# Fitting a nanobody to 4-coumarate--CoA ligase

How does a nanobody grip a surface that is part grease and part exposed backbone? This site on 4-coumarate--CoA ligase brings together strands, helices and loops, with nonpolar side chains to cover and polar groups that need partners once water is displaced.

Target sequence: MVVISHVGAPAELEALLLTHPEIADAAVIPFPDREVGQYPMAYIVRKGGSRLSETGVMEFVAKRVAPYKRIRKVAFVSAIPKNPSGKILRKDLIKLATSKL

Starting nanobody: EVQLLESGGGLVQAGDSLRLSCAASGRTYSVFGIGWFRQAPGKEREFVAAISLIDDSTYYADSVKGRFTISRDNAKNTVYLQMNSLKPEDTAIYYCAALQFADAAAVRRPKEYGYWGQGTQVTVSS

Predicted structure:
């Protein structure tokens, strides 16, 4: 799918998330939804000692983007899966998030 | 929050096979790997096998290579450990555990696993 506006693209939301002082790394994927088709979901690695909550992440983004770009699902993880060149394994994350175990 | 439930343990004779199951529930979209560990009386918990849920890579302790196979069933949210050619030294409580990243070195370290099952006893008599 070619989208004229990449404003809602995962990279834009990832860059925004990385401006948060308690976020060490982030990956954003489209998560399927019956009503809106899909919405952004974030995998977040917190910096050591952080008490940042899922609600805290969602509120941070909600204050800084249009409603349709709001992150509606957050998962805290220990590391973002990446290939040896450092590129996020986004296709694999989408598959994991949308499949059973 | 992720819950893990092991099953399939029991008492068998040397040379027999068993299949352990690890059923996962809860926030499973945050689980990037499932590992099996075991603990014999008086010993530290040791790595047995792991599978990455990202790319299906599998990892084994040297002591079980060729005898044990880890696999998963996407339809049932379940990971299996097939244990063939069992030996008395395989006797232990077997635990499954969930990992929130996929790193070949980290899969072997119990401290990297955030969620643990309660364990299932495997006893192999000679």
């Amino acid at each position: 799918m070619v989208v004229i506006s990449h404003v809602g693209a995962p990279a834009e939301l990832e860059a925004l998330l990385l401006t948060h002082p308690e976020i060490a790394d982030a990956a954003v994927i489209p998560f399927p939804d019956r009503e809106v088709g899909q919405y952004p979901m974030a995998y977040i690695v917190r910096k050591g000692g952080s008490r940042l909550s899922e609600t805290g992440v969602m509120e941070f983004v909600a204050k800084r983007v249009a409603p349709y770009k709001r992150i509606r699902k957050v998962a805290f993880v220990s590391a973002i899966p990446k290939n040896p060149s450092g590129k996020i394994l986004r296709k694999d994350l989408i598959k994991l998030a949308t499949s059973k175990l | 929050e992720v819950q893990l439930l092991e099953s399939g343990g029991g008492l068998v004779q040397a040379g027999d096979s068993l299949r352990l199951s690890c059923a996962a529930s809860g926030r499973t979209y945050s689980v990037f790997g499932i590992g099996w560990f075991r603990q014999a009386p008086g010993k530290e918990r040791e790595f047995v096998a792991a599978i990455s849920l990202i790319d299906d890579s599998t990892y084994y302790a040297d002591s079980v290579k060729g005898r044990f196979t880890i696999s998963r069933d996407n339809a049932k949210n379940t990971v299996y450990l097939q244990m063939n050619s069992l030996k008395p030294e395989d006797t232990a409580i077997y635990y499954c555990a969930a990992l929130q990243f996929a790193d070949a070195a980290a899969v072997r370290r119990p401290k990297e696993y955030g969620y643990w099952g309660q364990g299932t006893q495997v006893t192999v008599s000679s």

Every structure and outcome here is computed, a plausible guess rather than a measurement. Numbering runs sequentially along each chain, without an antibody scheme. Each round alters the working design, the best nanobody so far, and is compared with it. Substitutions are always in the binder and carry forward only where stated.

## Round 1: S30Y

Problem: Binder Ser30, in CDR1, only grazes target Tyr43, Ala75, Phe76 and Val77. Going by the prediction, would I regret ordering S30Y?

Solution: Probably; predicted binding gets much worse. No reliable pose emerges, so new contacts are unknown. There may be little room for a larger side chain against these strands.

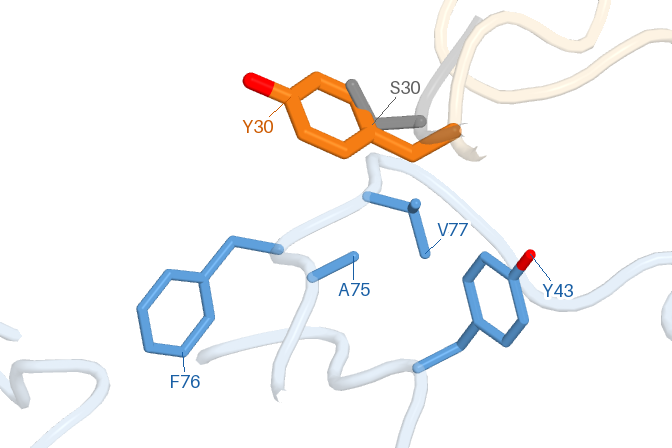
S30Y beside target Tyr43, Ala75, Phe76 and Val77, with the old side chain gray, the new one orange and target residues blue. Dashes in these pictures mark polar contacts in a single prediction; a bond that most other predictions lack is treated as absent in the text.

## Round 2: R27Y+I54L+Q100V

Problem: Binder Arg27 forms a salt bridge with target Glu54 and hydrogen-bonds to the Val74 backbone. Binder Ile54 rests against target Pro81 and Asp92. Binder Gln100 touches target Val77 and hydrogen-bonds to the Phe76 and Ser78 backbones. Gain, loss or no change from R27Y+I54L+Q100V?

Solution: A large predicted loss, with no dependable pose. Tyrosine lacks the charge for a salt bridge and valine's side chain cannot hydrogen-bond, but the blame cannot be divided.

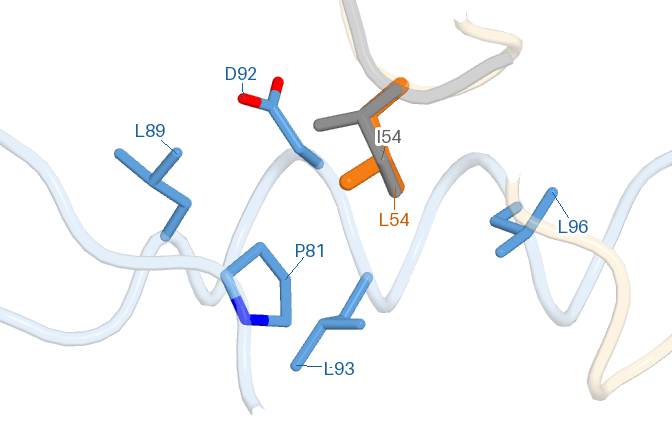
I54L near target Pro81, Asp92 and Leu93.

## Round 3: Y29F+F32Y+Q100N

Problem: Binder Tyr29 lies against target Met41, Lys73, Ala75 and Ala97, its backbone hydrogen-bonded to Tyr43. Binder Phe32 nestles among target Tyr43, Val77, Pro81, Leu93 and Leu96, while binder Gln100 follows target residues 76 to 78. Does Y29F+F32Y+Q100N lose affinity?

Solution: Yes, predicted affinity falls sharply and the pose is uncertain. Adding a hydroxyl to Phe32's greasy surroundings is one possible cause among three.

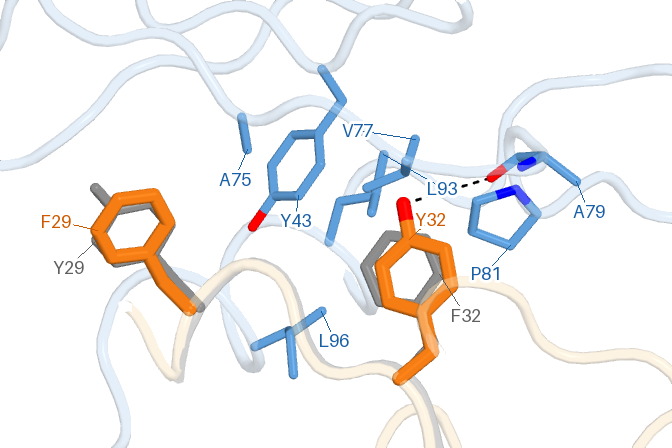
F32Y and Y29F near target Tyr43, Ala75, Val77 and Leu96.

## Round 4: F32I

Problem: Binder Phe32 spans the pocket lined by target Tyr43, Val77, Pro81, Leu93 and Leu96. With F32I, does the binder become less sticky?

Solution: Yes, it is predicted to be far less sticky, without a credible pose. Isoleucine is also hydrophobic, so the pocket probably needs the ring's reach and flat shape.

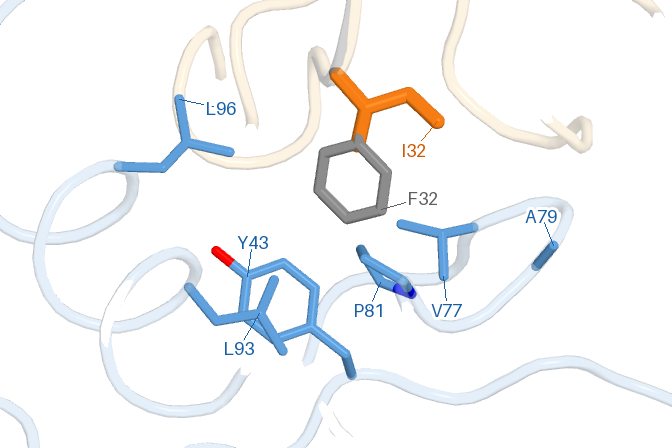
F32I laid onto the earlier pose, among target Tyr43, Val77, Pro81 and Leu93.

## Round 5: Y29F+G33Y+D56G

Problem: Binder Tyr29 covers target Met41, Lys73, Ala75 and Ala97; binder Gly33 and Asp56 make no lasting target contact. Predict the effect of Y29F+G33Y+D56G on complex formation.

Solution: It is predicted to be strongly disfavoured, and the binder cannot be placed reliably. The lost hydroxyl, a bulky ring beside Phe32 or a looser CDR2 could each contribute.

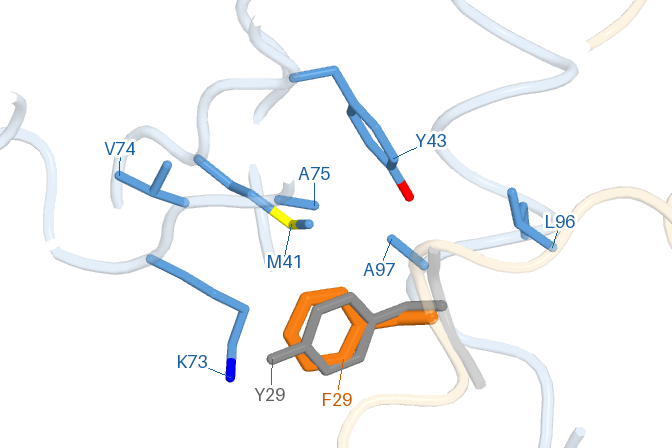
Y29F near target Met41, Lys73, Ala75 and Ala97.

## Round 6: I54E+F101Y

Problem: Binder Ile54 meets target Pro81 and Asp92, and binder Phe101 leans on target Ser78 and Ala79. Would I regret ordering I54E+F101Y?

Solution: Probably; modelled binding is much worse, with no settled pose. Glutamate may be repelled by target Asp92, though F101Y could also matter.

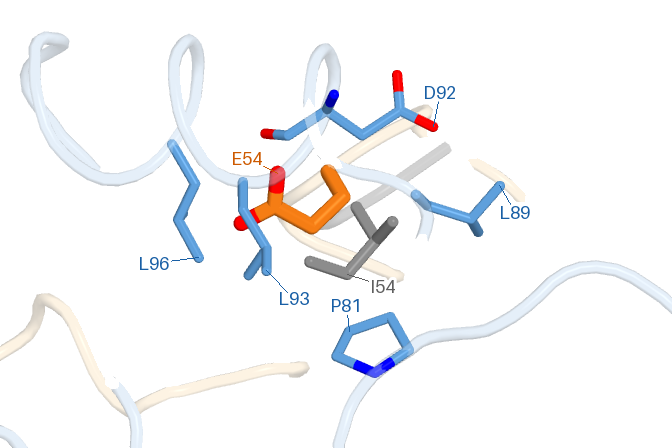
I54E laid onto the earlier pose, near target Pro81 and Asp92.

## Round 7: R27H+Y29L+Q100W

Problem: Binder Arg27 pairs with target Glu54, binder Tyr29 covers the patch around target Ala75, and binder Gln100 bonds to the target's Phe76 and Ser78 backbones. Gain, loss or no change from R27H+Y29L+Q100W?

Solution: A heavy computed loss, leaving no trustworthy pose. Histidine is short and mostly neutral, leucine lacks a ring and tryptophan is bulky, so all three contact points may suffer.

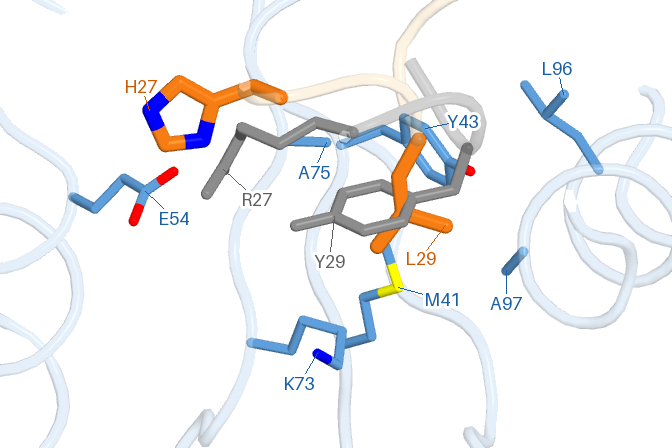
Y29L and R27H near target Met41, Glu54, Lys73 and Ala75.

## Round 8: Q100S

Problem: Binder Gln100, in CDR3, hydrogen-bonds to the target's Phe76 backbone, touches Val77 and pairs backbones with Ser78. Does Q100S lose affinity?

Solution: No, it gains predicted affinity and becomes the working design. Ser100 gives up the bond to target Phe76, keeps the other contacts and adds hydrogen bonds to both the backbone and side chain of target Ser78. Its short reach seems well matched to this close-lying loop.

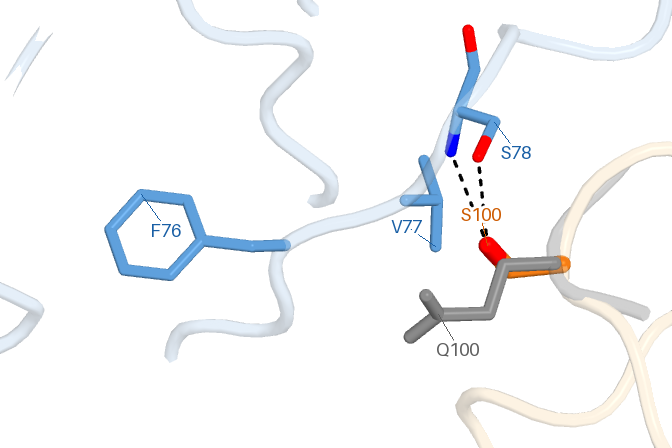
Q100S beside target Phe76, Val77 and Ser78.

## Round 9: D103S+R108Y+E112S

Problem: Binder Asp103, Arg108 and Glu112 are charged CDR3 residues with no steady hold on the target. With D103S+R108Y+E112S, is the binder less sticky?

Solution: Yes, far less sticky in the prediction, and the pose is unresolved. Target contacts do not explain this; the shape of CDR3 may be disturbed.

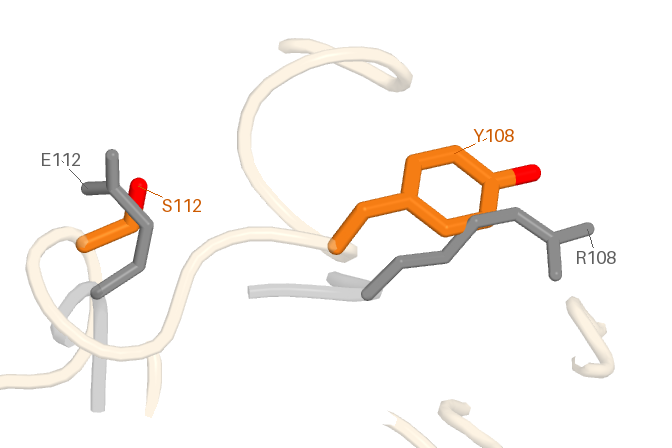
E112S and R108Y, with no target residue close enough to draw.

## Round 10: L99G+A104P+E112S

Problem: Binder Leu99, Ala104 and Glu112, all in CDR3, have no regular target partners. Predict the effect of L99G+A104P+E112S on complex formation.

Solution: It is predicted to be favoured, and all three join the working design. The new residues stay off the target, but binder Ser100 gains a backbone bond with target Ala79, and binder Ala102 reaches target Pro81. Binder Phe101 loosens from target Ala79. Flexible glycine and rigid proline may reshape the loop, although no substitution is isolated.

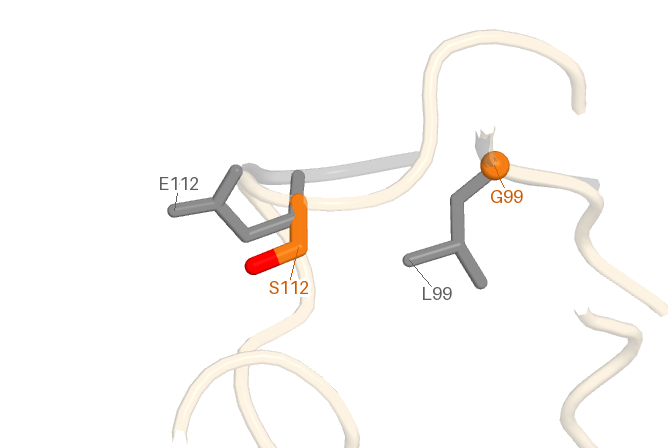
L99G and E112S, with no target residue within drawing range.

## Round 11: L53Y

Problem: Binder Leu53, in CDR2, only brushes target Leu96 in the working design. Would I regret ordering L53Y?

Solution: Probably; expected binding is much worse, with no convincing pose. So light a contact explains little, but a large ring may crowd the neighbouring loops or the target's helix.

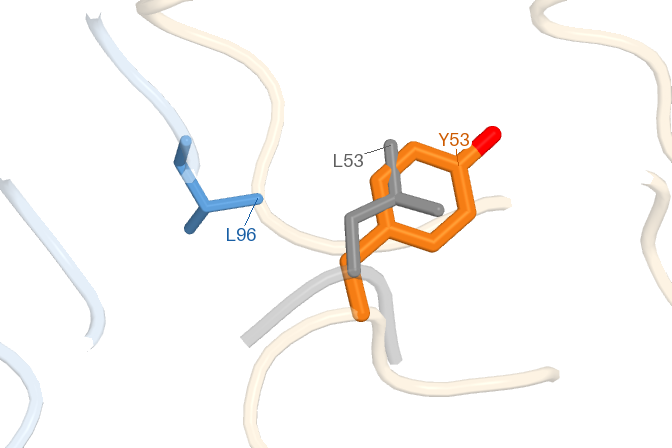
L53Y beside target Leu96.

## Round 12: G33T+D103S

Problem: Neither binder Gly33, in CDR1, nor binder Asp103, in CDR3, consistently touches the target. Gain, loss or no change from G33T+D103S?

Solution: A predicted gain, and both carry forward. Neither new residue makes a steady contact, so the reason is unclear; threonine might stiffen the backbone beside Phe32. With D103S and E112S now both accepted, R108Y is the main suspect in round 9, though the backgrounds differ.

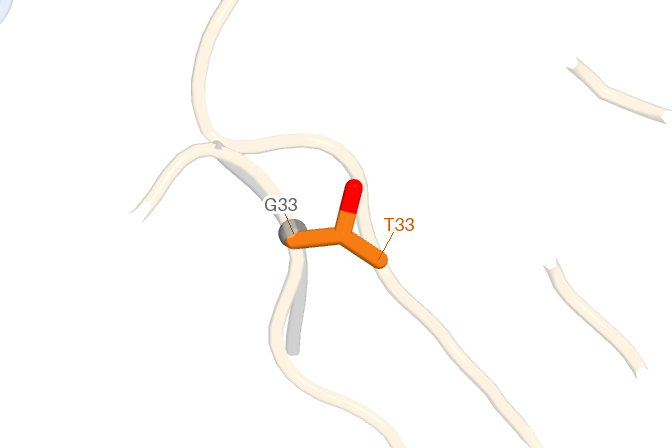
G33T, with no target residue near enough to show.

## Round 13: S30M+A102L

Problem: Binder Ser30 skims target Tyr43, Ala75, Phe76 and Val77, and binder Ala102 sits against target Pro81. Does S30M+A102L lose affinity?

Solution: Yes, much predicted affinity is lost. Met30 only grazes target Ala75 and Phe76, and Leu102 leaves Pro81. Binder Phe101 takes up that contact and a backbone bond to target Ser78, while binder Ser100 loses target Val77 and its backbone pairing with Ser78 and Ala79. Added bulk at either position may push CDR3 out of register.

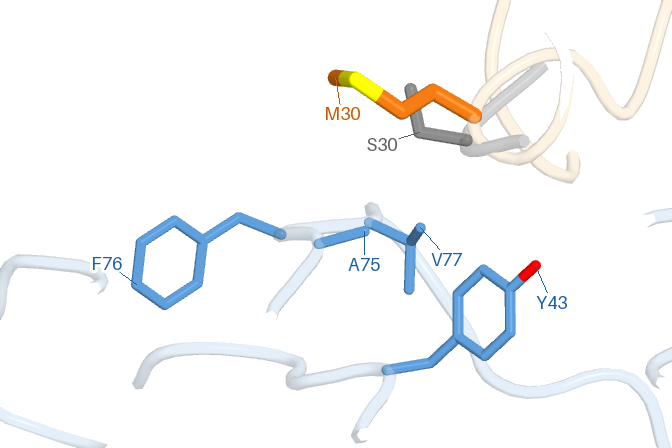
S30M beside target Tyr43, Ala75, Phe76 and Val77.

## Round 14: T28S+Y29H+L53W

Problem: Binder Thr28 and Leu53 lightly touch target Lys100 and Leu96 respectively, while binder Tyr29 covers target Met41, Lys73, Ala75 and Ala97. With T28S+Y29H+L53W, is the binder less sticky?

Solution: Yes, it is modelled as much less sticky and finds no clear pose. Histidine offers a smaller, more polar ring, and tryptophan may repeat the suspected crowding of L53Y.

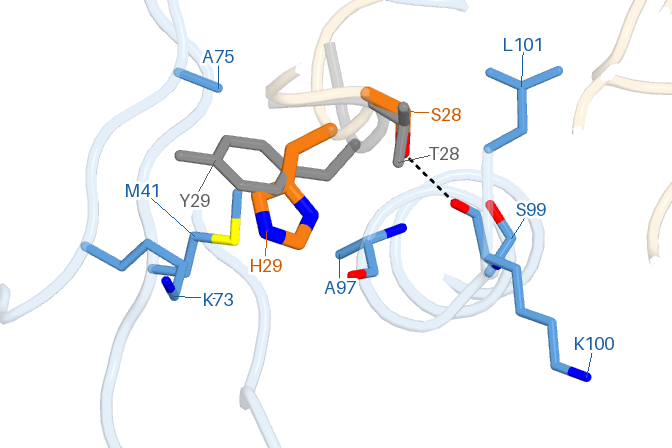
Y29H and T28S near target Met41, Ala75, Ala97 and Lys100.

## Round 15: S100Q

Problem: Binder Ser100 touches target Val77, pairs backbones with Ser78 and Ala79, and makes further hydrogen bonds to Ser78. Predict the effect of S100Q on complex formation.

Solution: It is predicted to be strongly disfavoured. Glutamine regains the bond to target Phe76 but loses the Ala79 pairing and the extra Ser78 bonds. This mirrors round 8, suggesting that the short side chain permits a closer fit.

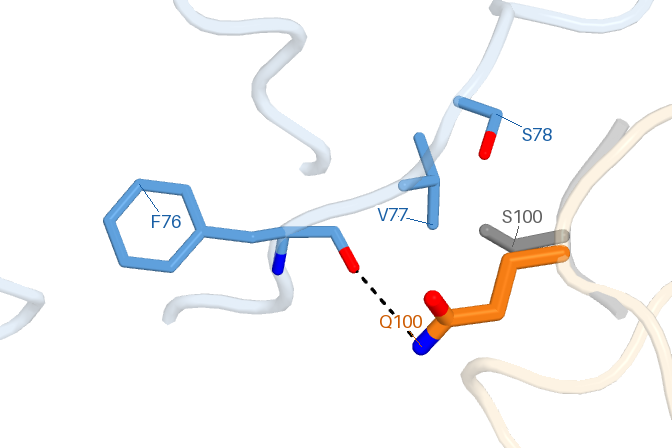
S100Q beside target Phe76, Val77 and Ser78.

## Round 16: Y29M+F32I+A102M

Problem: Binder Tyr29 covers the patch around target Ala75, binder Phe32 fills the pocket by target Leu93, and binder Ala102 meets target Pro81. Would I regret ordering Y29M+F32I+A102M?

Solution: Probably; computed binding is far worse and the placement is doubtful. Both CDR1 rings are gone, and F32I alone was already damaging in round 4.

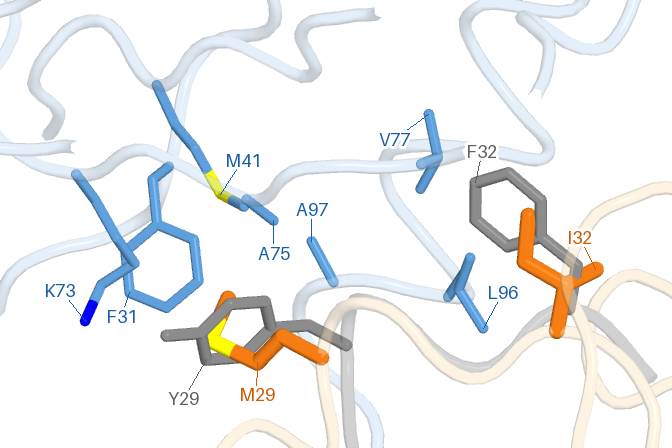
Y29M and F32I near target Met41, Ala75, Val77 and Leu96.

## Round 17: T28R+F32L+S100T

Problem: Binder Thr28 brushes target Lys100, binder Phe32 occupies its nonpolar pocket, and binder Ser100 runs along target Val77 to Ala79. Gain, loss or no change from T28R+F32L+S100T?

Solution: A large predicted loss. Arg28 adds hydrogen bonds to the target's Ser99 and Lys100 backbones, and Thr100 holds target Ser78 but loses the Ala79 pairing. Leu32 keeps only target Val77 and Pro81, while binder Tyr29 slips off target Ala75. The new bonds may not compensate for an underfilled pocket.

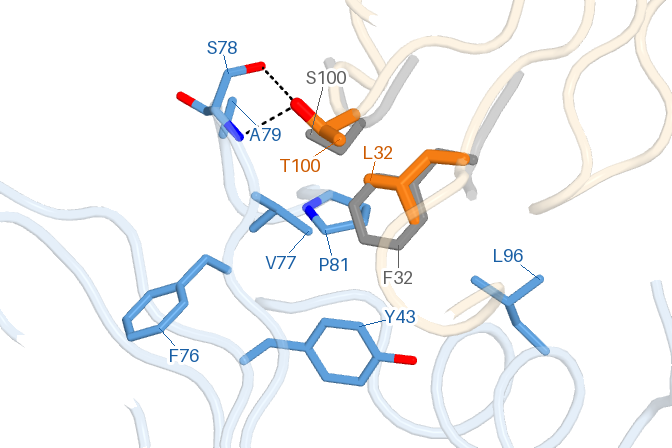
S100T and F32L near target Tyr43, Val77, Ser78 and Pro81.

## Round 18: Y29F+I34M+A102P

Problem: Binder Tyr29 lies against target Met41, Lys73, Ala75 and Ala97, binder Ile34 has no steady partner, and binder Ala102 touches target Pro81. Does Y29F+I34M+A102P lose affinity?

Solution: Yes, predicted affinity drops steeply. Yet Phe29 keeps tyrosine's contacts, Met34 reaches target Leu101, and Pro102 touches target Ala79 as well as Pro81. The contacts do not account for the loss.

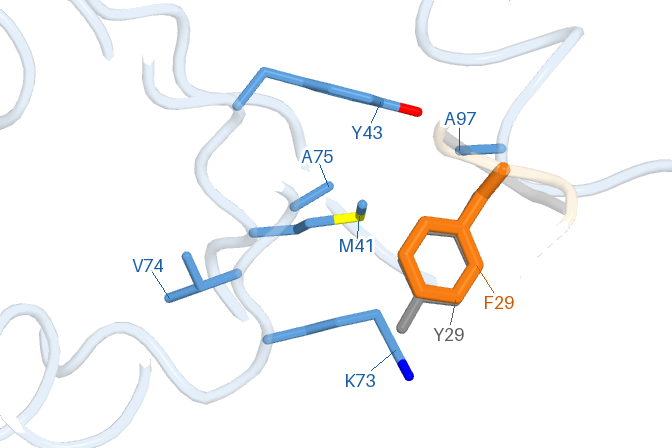
Y29F among target Met41, Tyr43, Lys73 and Ala75.

## Round 19: F32D+F101V+P104A

Problem: Binder Phe32 sits among target Tyr43, Val77, Pro81, Leu93 and Leu96. Binder Phe101 skims target Ser78 and Ala79, and binder Pro104 has no lasting contact. With F32D+F101V+P104A, is the binder less sticky?

Solution: Yes, it is expected to be far less sticky, with no reliable pose. Burying a charge in a nonpolar pocket is the likeliest cost, though the CDR3 substitutions may add to it.

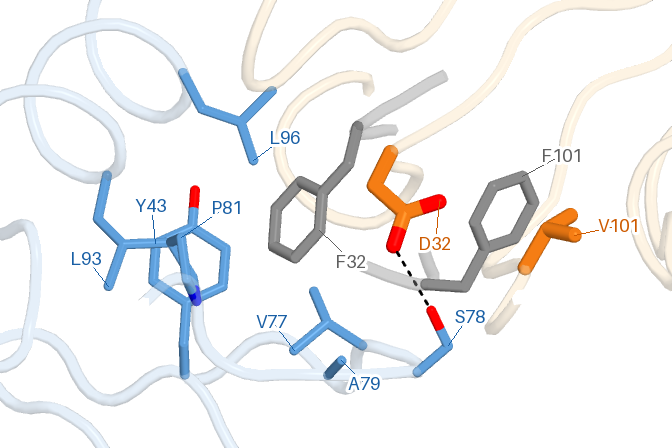
F32D and F101V near target Tyr43, Val77, Ser78 and Leu93.

## The final design

The best design is that of round 12, carrying G33T+L99G+Q100S+D103S+A104P+E112S. Its predicted binding is far better than that of the starting nanobody, and its interface is modelled with confidence.

Final nanobody: EVQLLESGGGLVQAGDSLRLSCAASGRTYSVFTIGWFRQAPGKEREFVAAISLIDDSTYYADSVKGRFTISRDNAKNTVYLQMNSLKPEDTAIYYCAAGSFASPAAVRRPKSYGYWGQGTQVTVSS

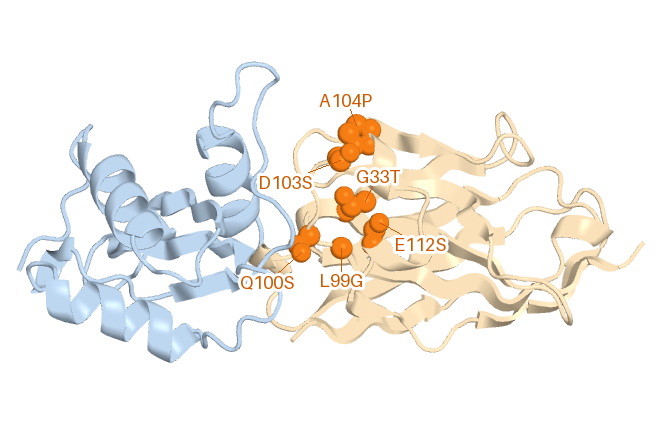
The final complex, with the target pale blue, the binder pale orange and side chains that differ from the start as orange spheres.

## What does this target want from a binder?

The predictions favor phenylalanine at binder position 32, filling the pocket of target Tyr43, Val77, Pro81, Leu93 and Leu96, and serine at binder position 100, hydrogen-bonded along target Ser78 and Ala79. Single substitutions support both choices.

They also favor keeping binder Tyr29 across the patch around target Ala75, positive Arg27 opposite target Glu54, and nonpolar Ile54 and small Ala102 against target Pro81. These were changed only in combinations, so the evidence is weaker. Framework Asn77 adds a contact with target Lys100.

The models disfavour tyrosine at binder positions 30 and 53, and isoleucine in place of Phe32. Other bulky residues at 30, 53 or 102, charge at 32 and an acid facing target Asp92 also look risky. Extra contacts do not guarantee a predicted gain, while residues off the interface can bring one, perhaps by shaping the loops that touch the target.